# Side-chain swaps in a minibinder against a Lichenibacterium DUF4926 domain-containing protein

The target is a DUF4926 domain-containing protein from Lichenibacterium.

Target sequence: MNAPVFTYPFKEAEPATFANLDLVRVLHAVVTDEEEVVISGSLGTVVAVYGAGKAYEVEFEVGLATIYAADLVKA

Starting binder sequence: SRAVEELRELHKEVKRAARELAQFESEAADRLIEEVIPFDDRVKRVFQDVRENGVSPEAVAEARRLIAEARDLIRRLRALTEELAAQ

All structures and outcomes described here are predicted by computation, and none comes from an experiment.

## Mutant 1: K44E

K44E is predicted to weaken binding to the target severely. In the parent sequence, which at this stage is the starting design, K44 on the binder's second helix forms a salt bridge with target D33. With glutamate there, the complex cannot be modelled with confidence. The swap probably replaces an attraction with a repulsion between two carboxylates, and it is not kept.

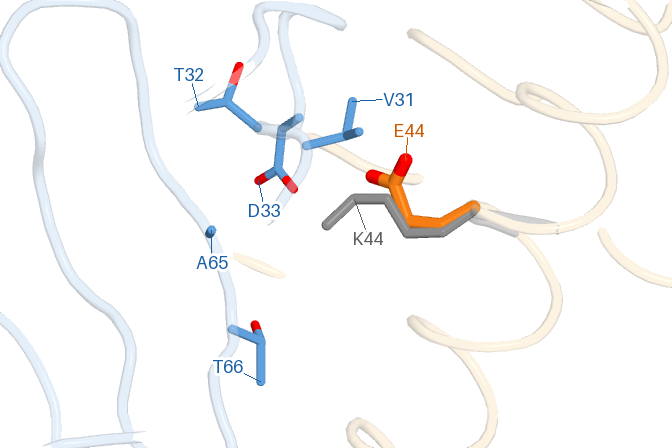
K44E, with the mutant laid onto the earlier design's pose near target V31, D33 and T66, showing the old side chain in gray, the new one in orange and target residues in blue. In every panel, a dashed line is a polar contact in that particular model; a bond that most other predictions lack is treated as absent in the text.

## Mutant 2: K44R

With K44R, predicted binding suffers greatly. The arginine preserves the salt bridge to target D33 and adds a hydrogen bond to the backbone of target V31, so the contacts do not account for the loss. Positive charge alone is evidently insufficient, perhaps because the broad guanidinium group fits less well than the compact amine of lysine. K44 stays.

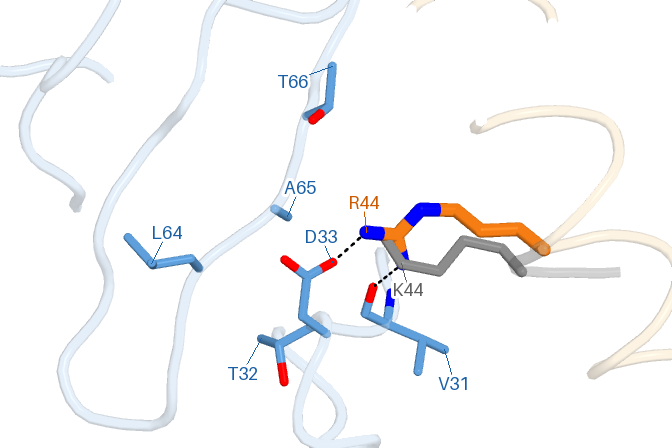
K44R beside target V31, T32, D33 and residues L64 to T66.

## Mutant 3: A22W

Under A22W, modelled binding to the target is essentially unaffected. A22, on the binder's first helix, rests against target Y50. Tryptophan keeps that contact, extends to target N20, A48 and V49, and hydrogen-bonds to the V49 backbone. Nearby, binder R19 comes to touch target V47 but loses its salt bridge with target E57. The added surface and the lost ion pair may offset one another, and the parent sequence retains alanine.

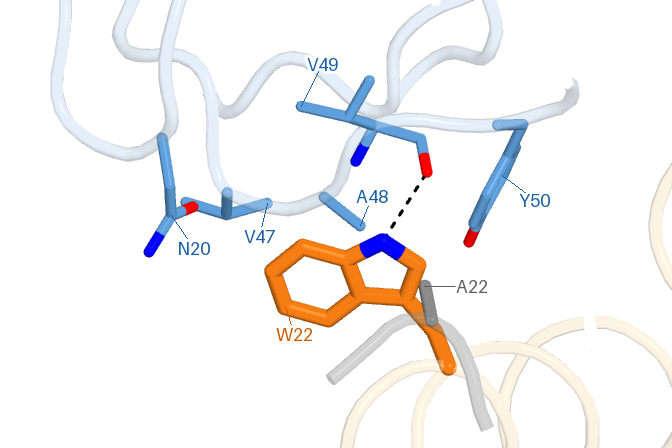
A22W with target N20 and the stretch from V47 to Y50.

## Mutant 4: D41I

D41I appears, in the prediction, to impair binding to the target. D41 on the binder's second helix both lies against target Y68 and forms a hydrogen bond with it. Isoleucine maintains the contact but has no polar group to offer. Although binder R51 gains a hydrogen bond to the backbone of target E35, this does not compensate, which suggests that Y68 is better served by a polar partner here. The swap is discarded.

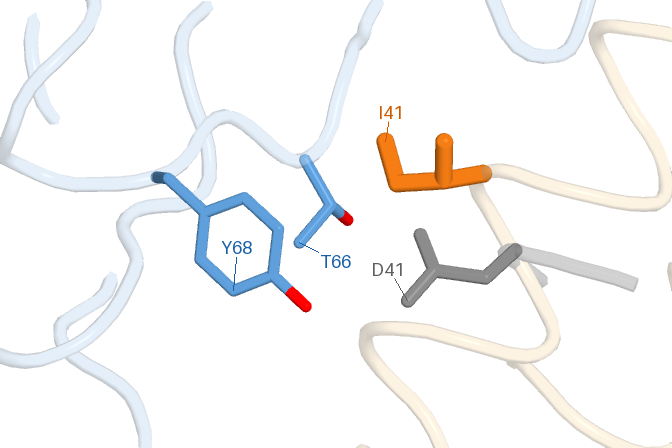
D41I next to target T66 and Y68.

## Mutant 5: K44N

The computed outcome of K44N is a strongly destabilized complex with the target. The salt bridge from binder K44 to target D33 is given up, and no reliable binding arrangement emerges for the mutant. Asparagine is neutral, so charge repulsion is unlikely to be the cause; the loss of lysine's reach and charge seems to be enough. The parent sequence is unchanged.

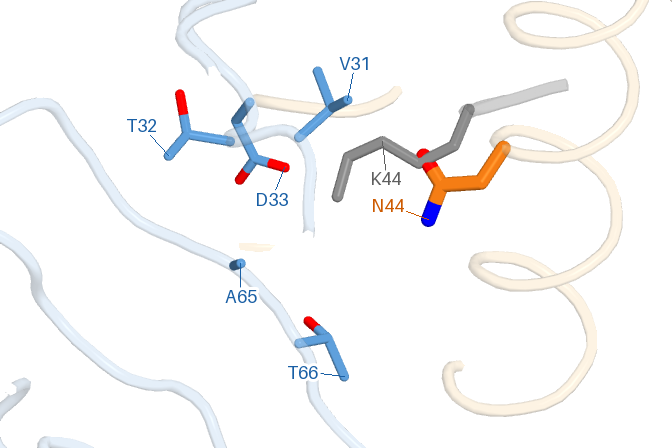
K44N near target V31, T32, D33, A65 and T66.

## Mutant 6: P38E

The P38E mutant is predicted to leave the binder better able to bind the target. Neither proline nor glutamate makes a consistent contact with the target from this position in the second helix, and the only change at the interface is that binder I37 no longer touches target A55. The explanation may lie within the binder. Proline lacks the backbone NH needed for helical hydrogen bonding, so its removal could steady the segment carrying I37, D41 and K44. P38E enters the parent sequence.

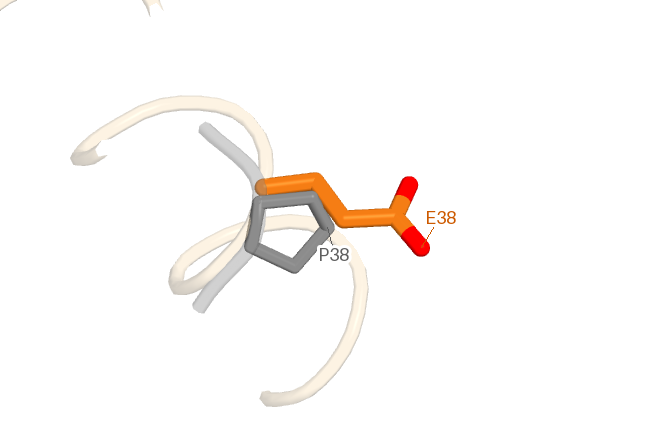
P38E on the binder, with no target residue close enough to be drawn.

## Mutant 7: K15A

K15A greatly weakens predicted binding to the target. From the binder's first helix, K15 forms salt bridges with target D33 and E57 and a hydrogen bond with target T66. Alanine can supply none of these, and the mutant has no dependable modelled complex. One amine serving both acids and a threonine is plausibly an anchor for the whole interface, and K15 is retained.

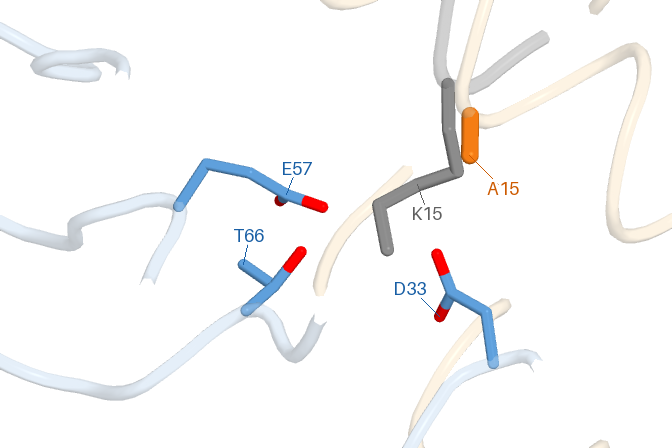
K15A with target D33, E57 and T66.

## Mutant 8: K44D

In the case of K44D, computed binding suffers heavily. In the current parent sequence, binder K44 pairs with target D33 and also hydrogen-bonds to the backbone of target V31. Aspartate loses both interactions and places its own negative charge close to D33, a likely source of repulsion. Contacts gained by binder D40 with target T66, and by binder D41 with target Y68, do not make up the difference. The swap is rejected.

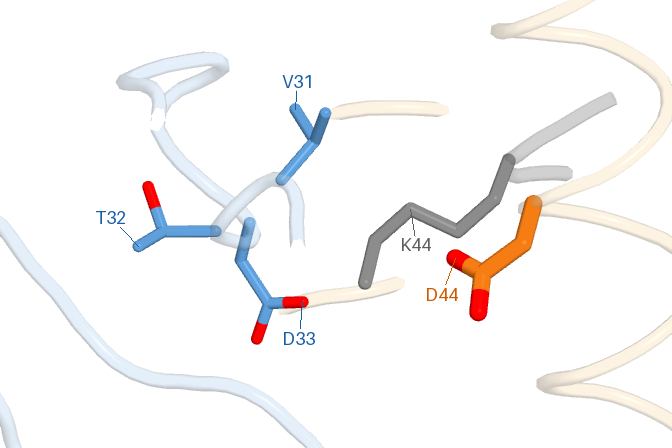
K44D facing target V31, T32 and D33.

## Mutant 9: K15Y

Under K15Y, binding to the target is expected to be much worse. The links from binder K15 to target D33, E57 and T66 give way to a complex that cannot be placed with any certainty. Tyrosine restores the bulk that alanine lacks and carries a hydroxyl, but it cannot form salt bridges. Filling the space thus seems no substitute for the charge, and lysine remains.

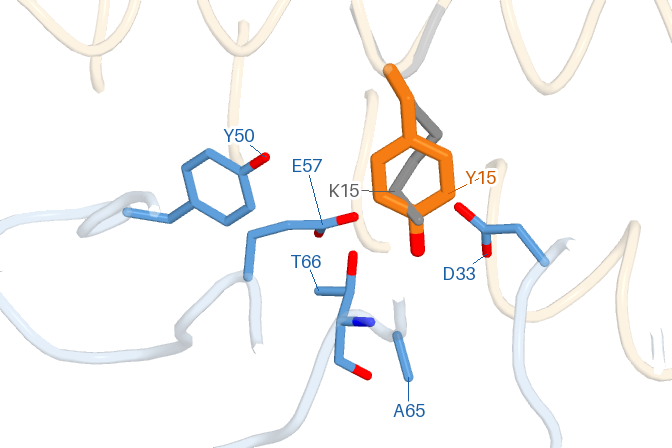
K15Y, with the mutant laid onto the earlier design's pose among target D33, Y50, E57, A65 and T66.

## Mutant 10: K44Q

K44Q appears to impair predicted binding to the target sharply. Glutamine reaches target D33 and forms a hydrogen bond with it, but the lysine's salt bridge and its bond to the backbone of target V31 are both gone. A neutral amide seems a poor stand-in for the charged amine even when it finds the same partner. The parent sequence keeps K44.

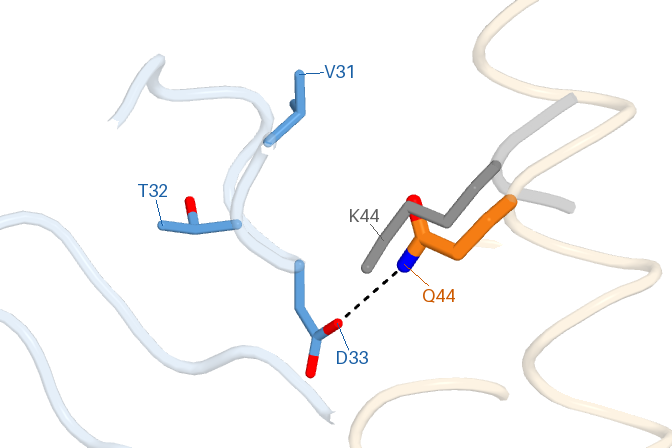
K44Q alongside target V31, T32 and D33.

## Mutant 11: A22I

The modelled outcome of A22I is a large destabilization of the complex. Isoleucine touches target Y50, as alanine does, and the differences appear elsewhere. Binder I37 regains target A55, binder K44 settles against target V31, and binder R51 exchanges its salt bridge with target E35 for a hydrogen bond to that residue's backbone.

Size alone is an unlikely cause, since the larger tryptophan is tolerated, albeit in an earlier parent sequence. Isoleucine branches next to the backbone and may sit awkwardly between the helix and Y50, shifting the binder. The swap is not adopted.

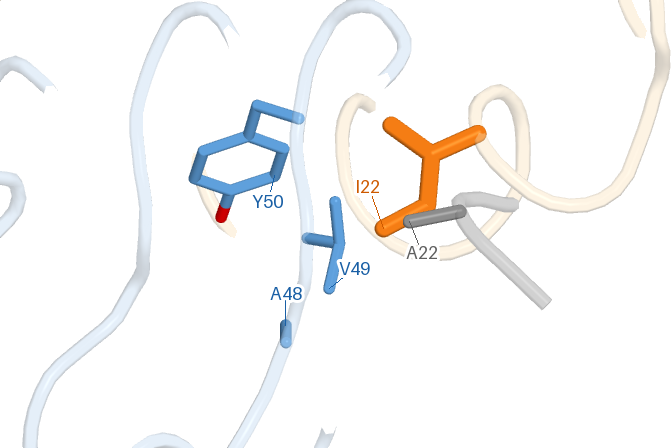
A22I against target A48, V49 and Y50.

## Mutant 12: F47L

According to the prediction, F47L leaves the binder better able to bind the target. F47, on the binder's second helix, leans against target E35, whereas leucine only grazes it. Binder K44 also loses its hydrogen bond to the backbone of target V31. These losses do not explain the gain, although a smaller, helix-favoring side chain may be easier to accommodate beside the acidic E35. F47L joins P38E in the parent sequence.

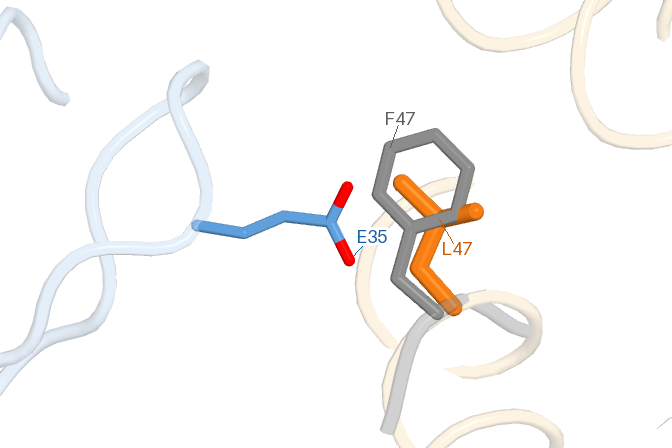
F47L beside target E35.

## Mutant 13: K44R with P38E and F47L

K44R weakens predicted binding to the target in this background too, though less drastically than in the starting design. Binder K44 now hydrogen-bonds to the backbone of target T66. Arginine instead bonds to the backbone of target V31 and forms a salt bridge with target D33. These favorable-looking contacts again fail to explain the result, and the shape of lysine may matter as well as its charge. Lysine is kept.

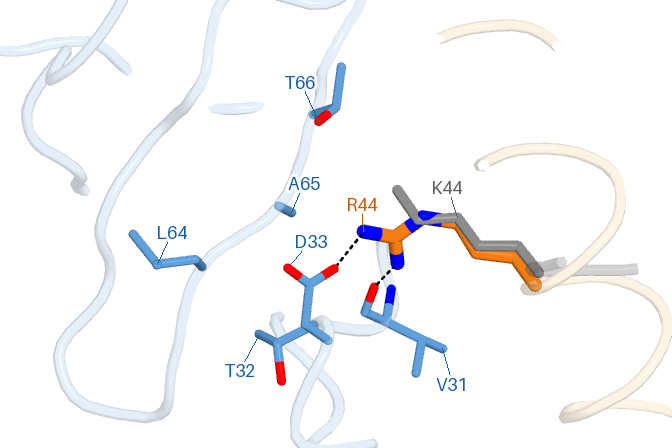
K44R among target V31, D33, L64, A65 and T66.

## Mutant 14: K15L

With K15L, modelled binding suffers severely. Leucine offers a hydrocarbon side chain but lacks the amine with which binder K15 engages target D33, E57 and T66, and no trustworthy complex is obtained. Small, aromatic and aliphatic replacements all fare alike, which points to the charged group as the feature this acidic patch requires. The swap is dropped.

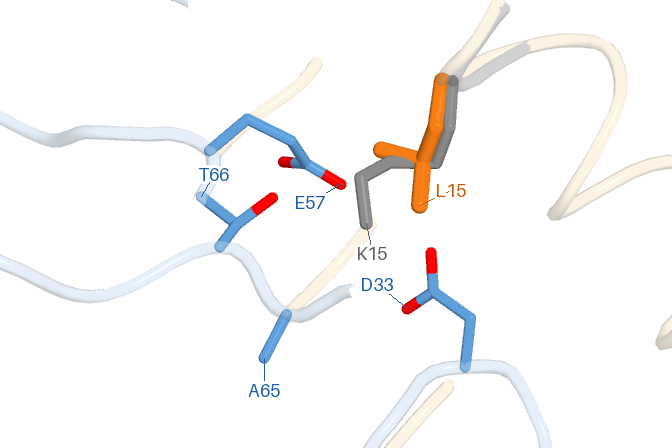
K15L, with the mutant laid onto the earlier design's pose near target D33, E57, A65 and T66.

## Mutant 15: H11L

Under H11L, computed binding to the target is worse. H11 lies one turn before K15 on the binder's first helix and rests against target D33, as does the leucine. Binder K12 gains a contact with target E34, while binder K44 touches target D33 and bonds to the backbone of target V31. These additions do not explain a decline, but a nonpolar side chain may be a poorer neighbor for the D33 carboxylate than a polar imidazole. H11 is retained.

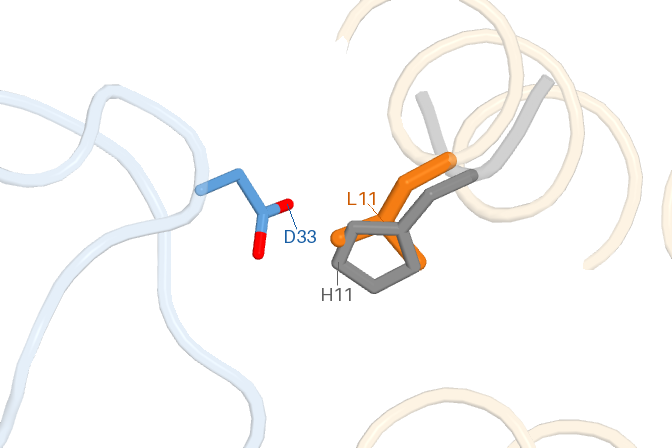
H11L next to target D33.

## Mutant 16: E34W

E34W appears to have little or no effect on predicted binding. Binder E34, on the second helix, lies against target K54 and forms a salt bridge with it. Tryptophan leaves K54 for target Y68, and binder K12 picks up a contact with target E34. Either the aromatic contact repays the lost salt bridge or neither contributes much. The parent sequence keeps its glutamate.

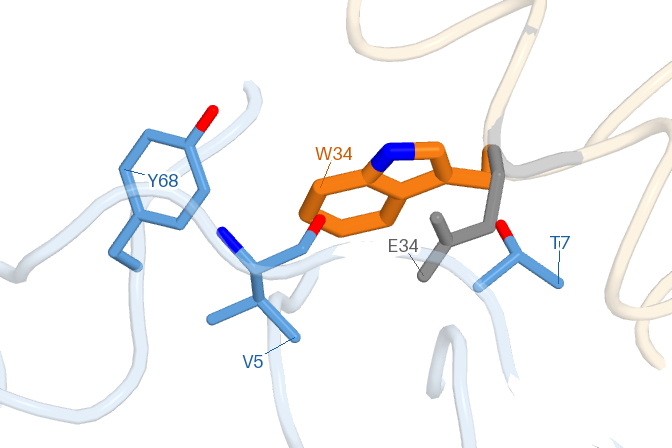
E34W, with the old binder laid onto the new pose near target V5, T7 and Y68.

## Mutant 17: K44E with P38E and F47L

The predicted outcome of K44E is once more a greatly destabilized complex. The lysine it replaces hydrogen-bonds to the backbone of target T66, and the mutant cannot be positioned reliably on the target. Glutamate cannot donate that bond and would bring negative charge toward target D33. The two adopted swaps do not seem to relax the need for lysine, which stays.

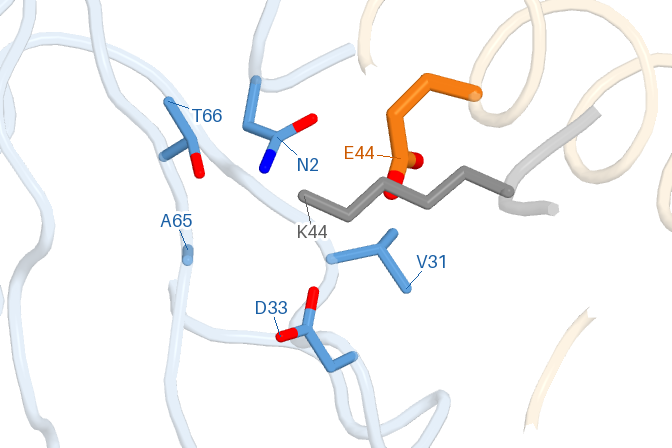
K44E in the vicinity of target N2, V31, D33, A65 and T66.

## Mutant 18: I33Q

The I33Q mutant is expected to leave the binder better able to bind the target. I33, on the binder's second helix, lies against target Y50. Glutamine preserves this contact and adds a hydrogen bond to the backbone of target G51, in the adjoining loop. Binder A18, D30 and I37 gain contacts with target Y50, G51 and K54, respectively, while binder E34 loses its salt bridge with target K54.

Glutamine probably suits the site because its methylene groups can cover the tyrosine while its amide satisfies an exposed backbone group. I33Q is carried into the parent sequence.

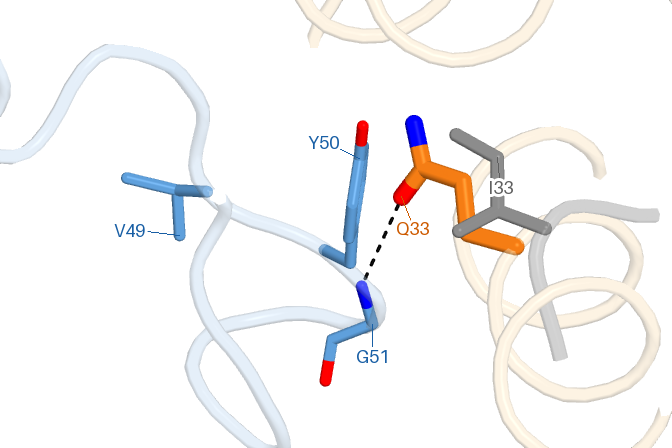
I33Q with target V49, Y50 and G51.

## Mutant 19: D30N

D30N leaves predicted binding to the target about unchanged. D30, on the binder's second helix, touches target G51 and A52. Asparagine stays against G51 and forms a hydrogen bond with the A52 backbone. The two side chains are nearly the same shape, and the result suggests that neither the charge nor the added bond matters much at this loop. The swap is not taken up.

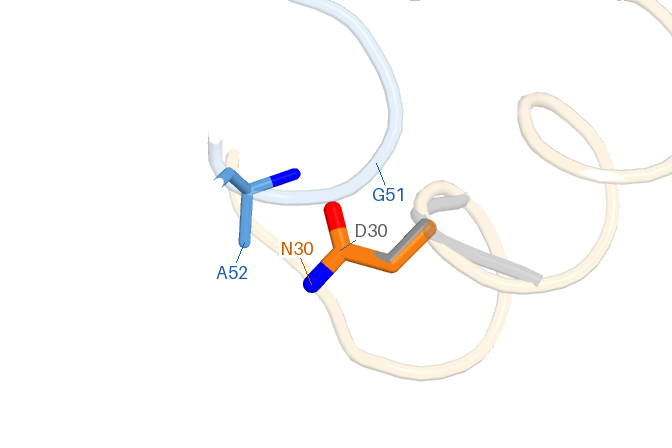
D30N beside target G51 and A52.

## The resulting design

The best design overall is mutant 18, which combines P38E, F47L and I33Q and is predicted to bind far better than the starting design. Its interface is modelled with confidence.

Final binder sequence: SRAVEELRELHKEVKRAARELAQFESEAADRLQEEVIEFDDRVKRVLQDVRENGVSPEAVAEARRLIAEARDLIRRLRALTEELAAQ

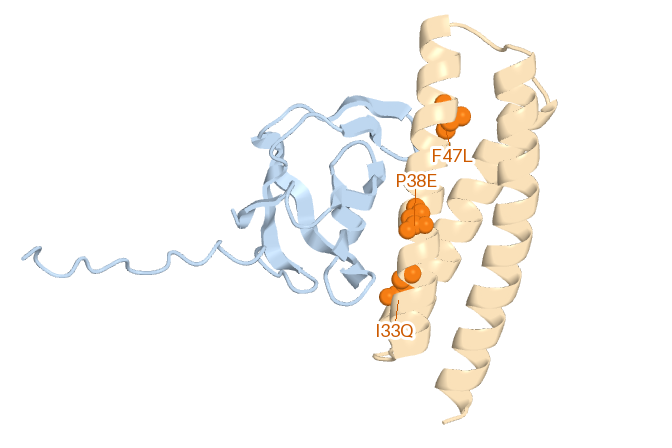
The whole final complex, with the target in pale blue, the binder in pale orange and the side chains that differ from the start as orange spheres.

## What the target wants from a binder

The predictions favor, above all, lysines at binder positions 15 and 44. K15 bridges target D33 and E57 and hydrogen-bonds to target T66, and no uncharged replacement tested is tolerated. K44 pairs with target D33 in the starting design and bonds to the target T66 backbone in the final one; acids, amides and even arginine all lower predicted binding. Binder R8 and R51 form salt bridges with target E35, and binder R19 with target E57, although these arginines are not tested by swaps.

The other side of the interface centers on target Y50 and Y68. Binder A18, A22, Q33 and I37 surround Y50, while I37 and D41 meet Y68. The models prefer glutamine to isoleucine at binder position 33, aspartate to isoleucine at 41, and histidine to leucine at 11, beside target D33. Hydrophobic swaps at these polar contacts are therefore best avoided. Position 22 accepts alanine or tryptophan but not isoleucine, and the swaps tried at 30 and 34 make little difference.

Finally, the predictions favor glutamate over proline at binder position 38 and leucine over phenylalanine at 47, though neither adds a contact. Against this target, extra contacts are a poor guide to predicted binding, and the better course is to preserve both lysines while refining the helix and the polar contacts around them.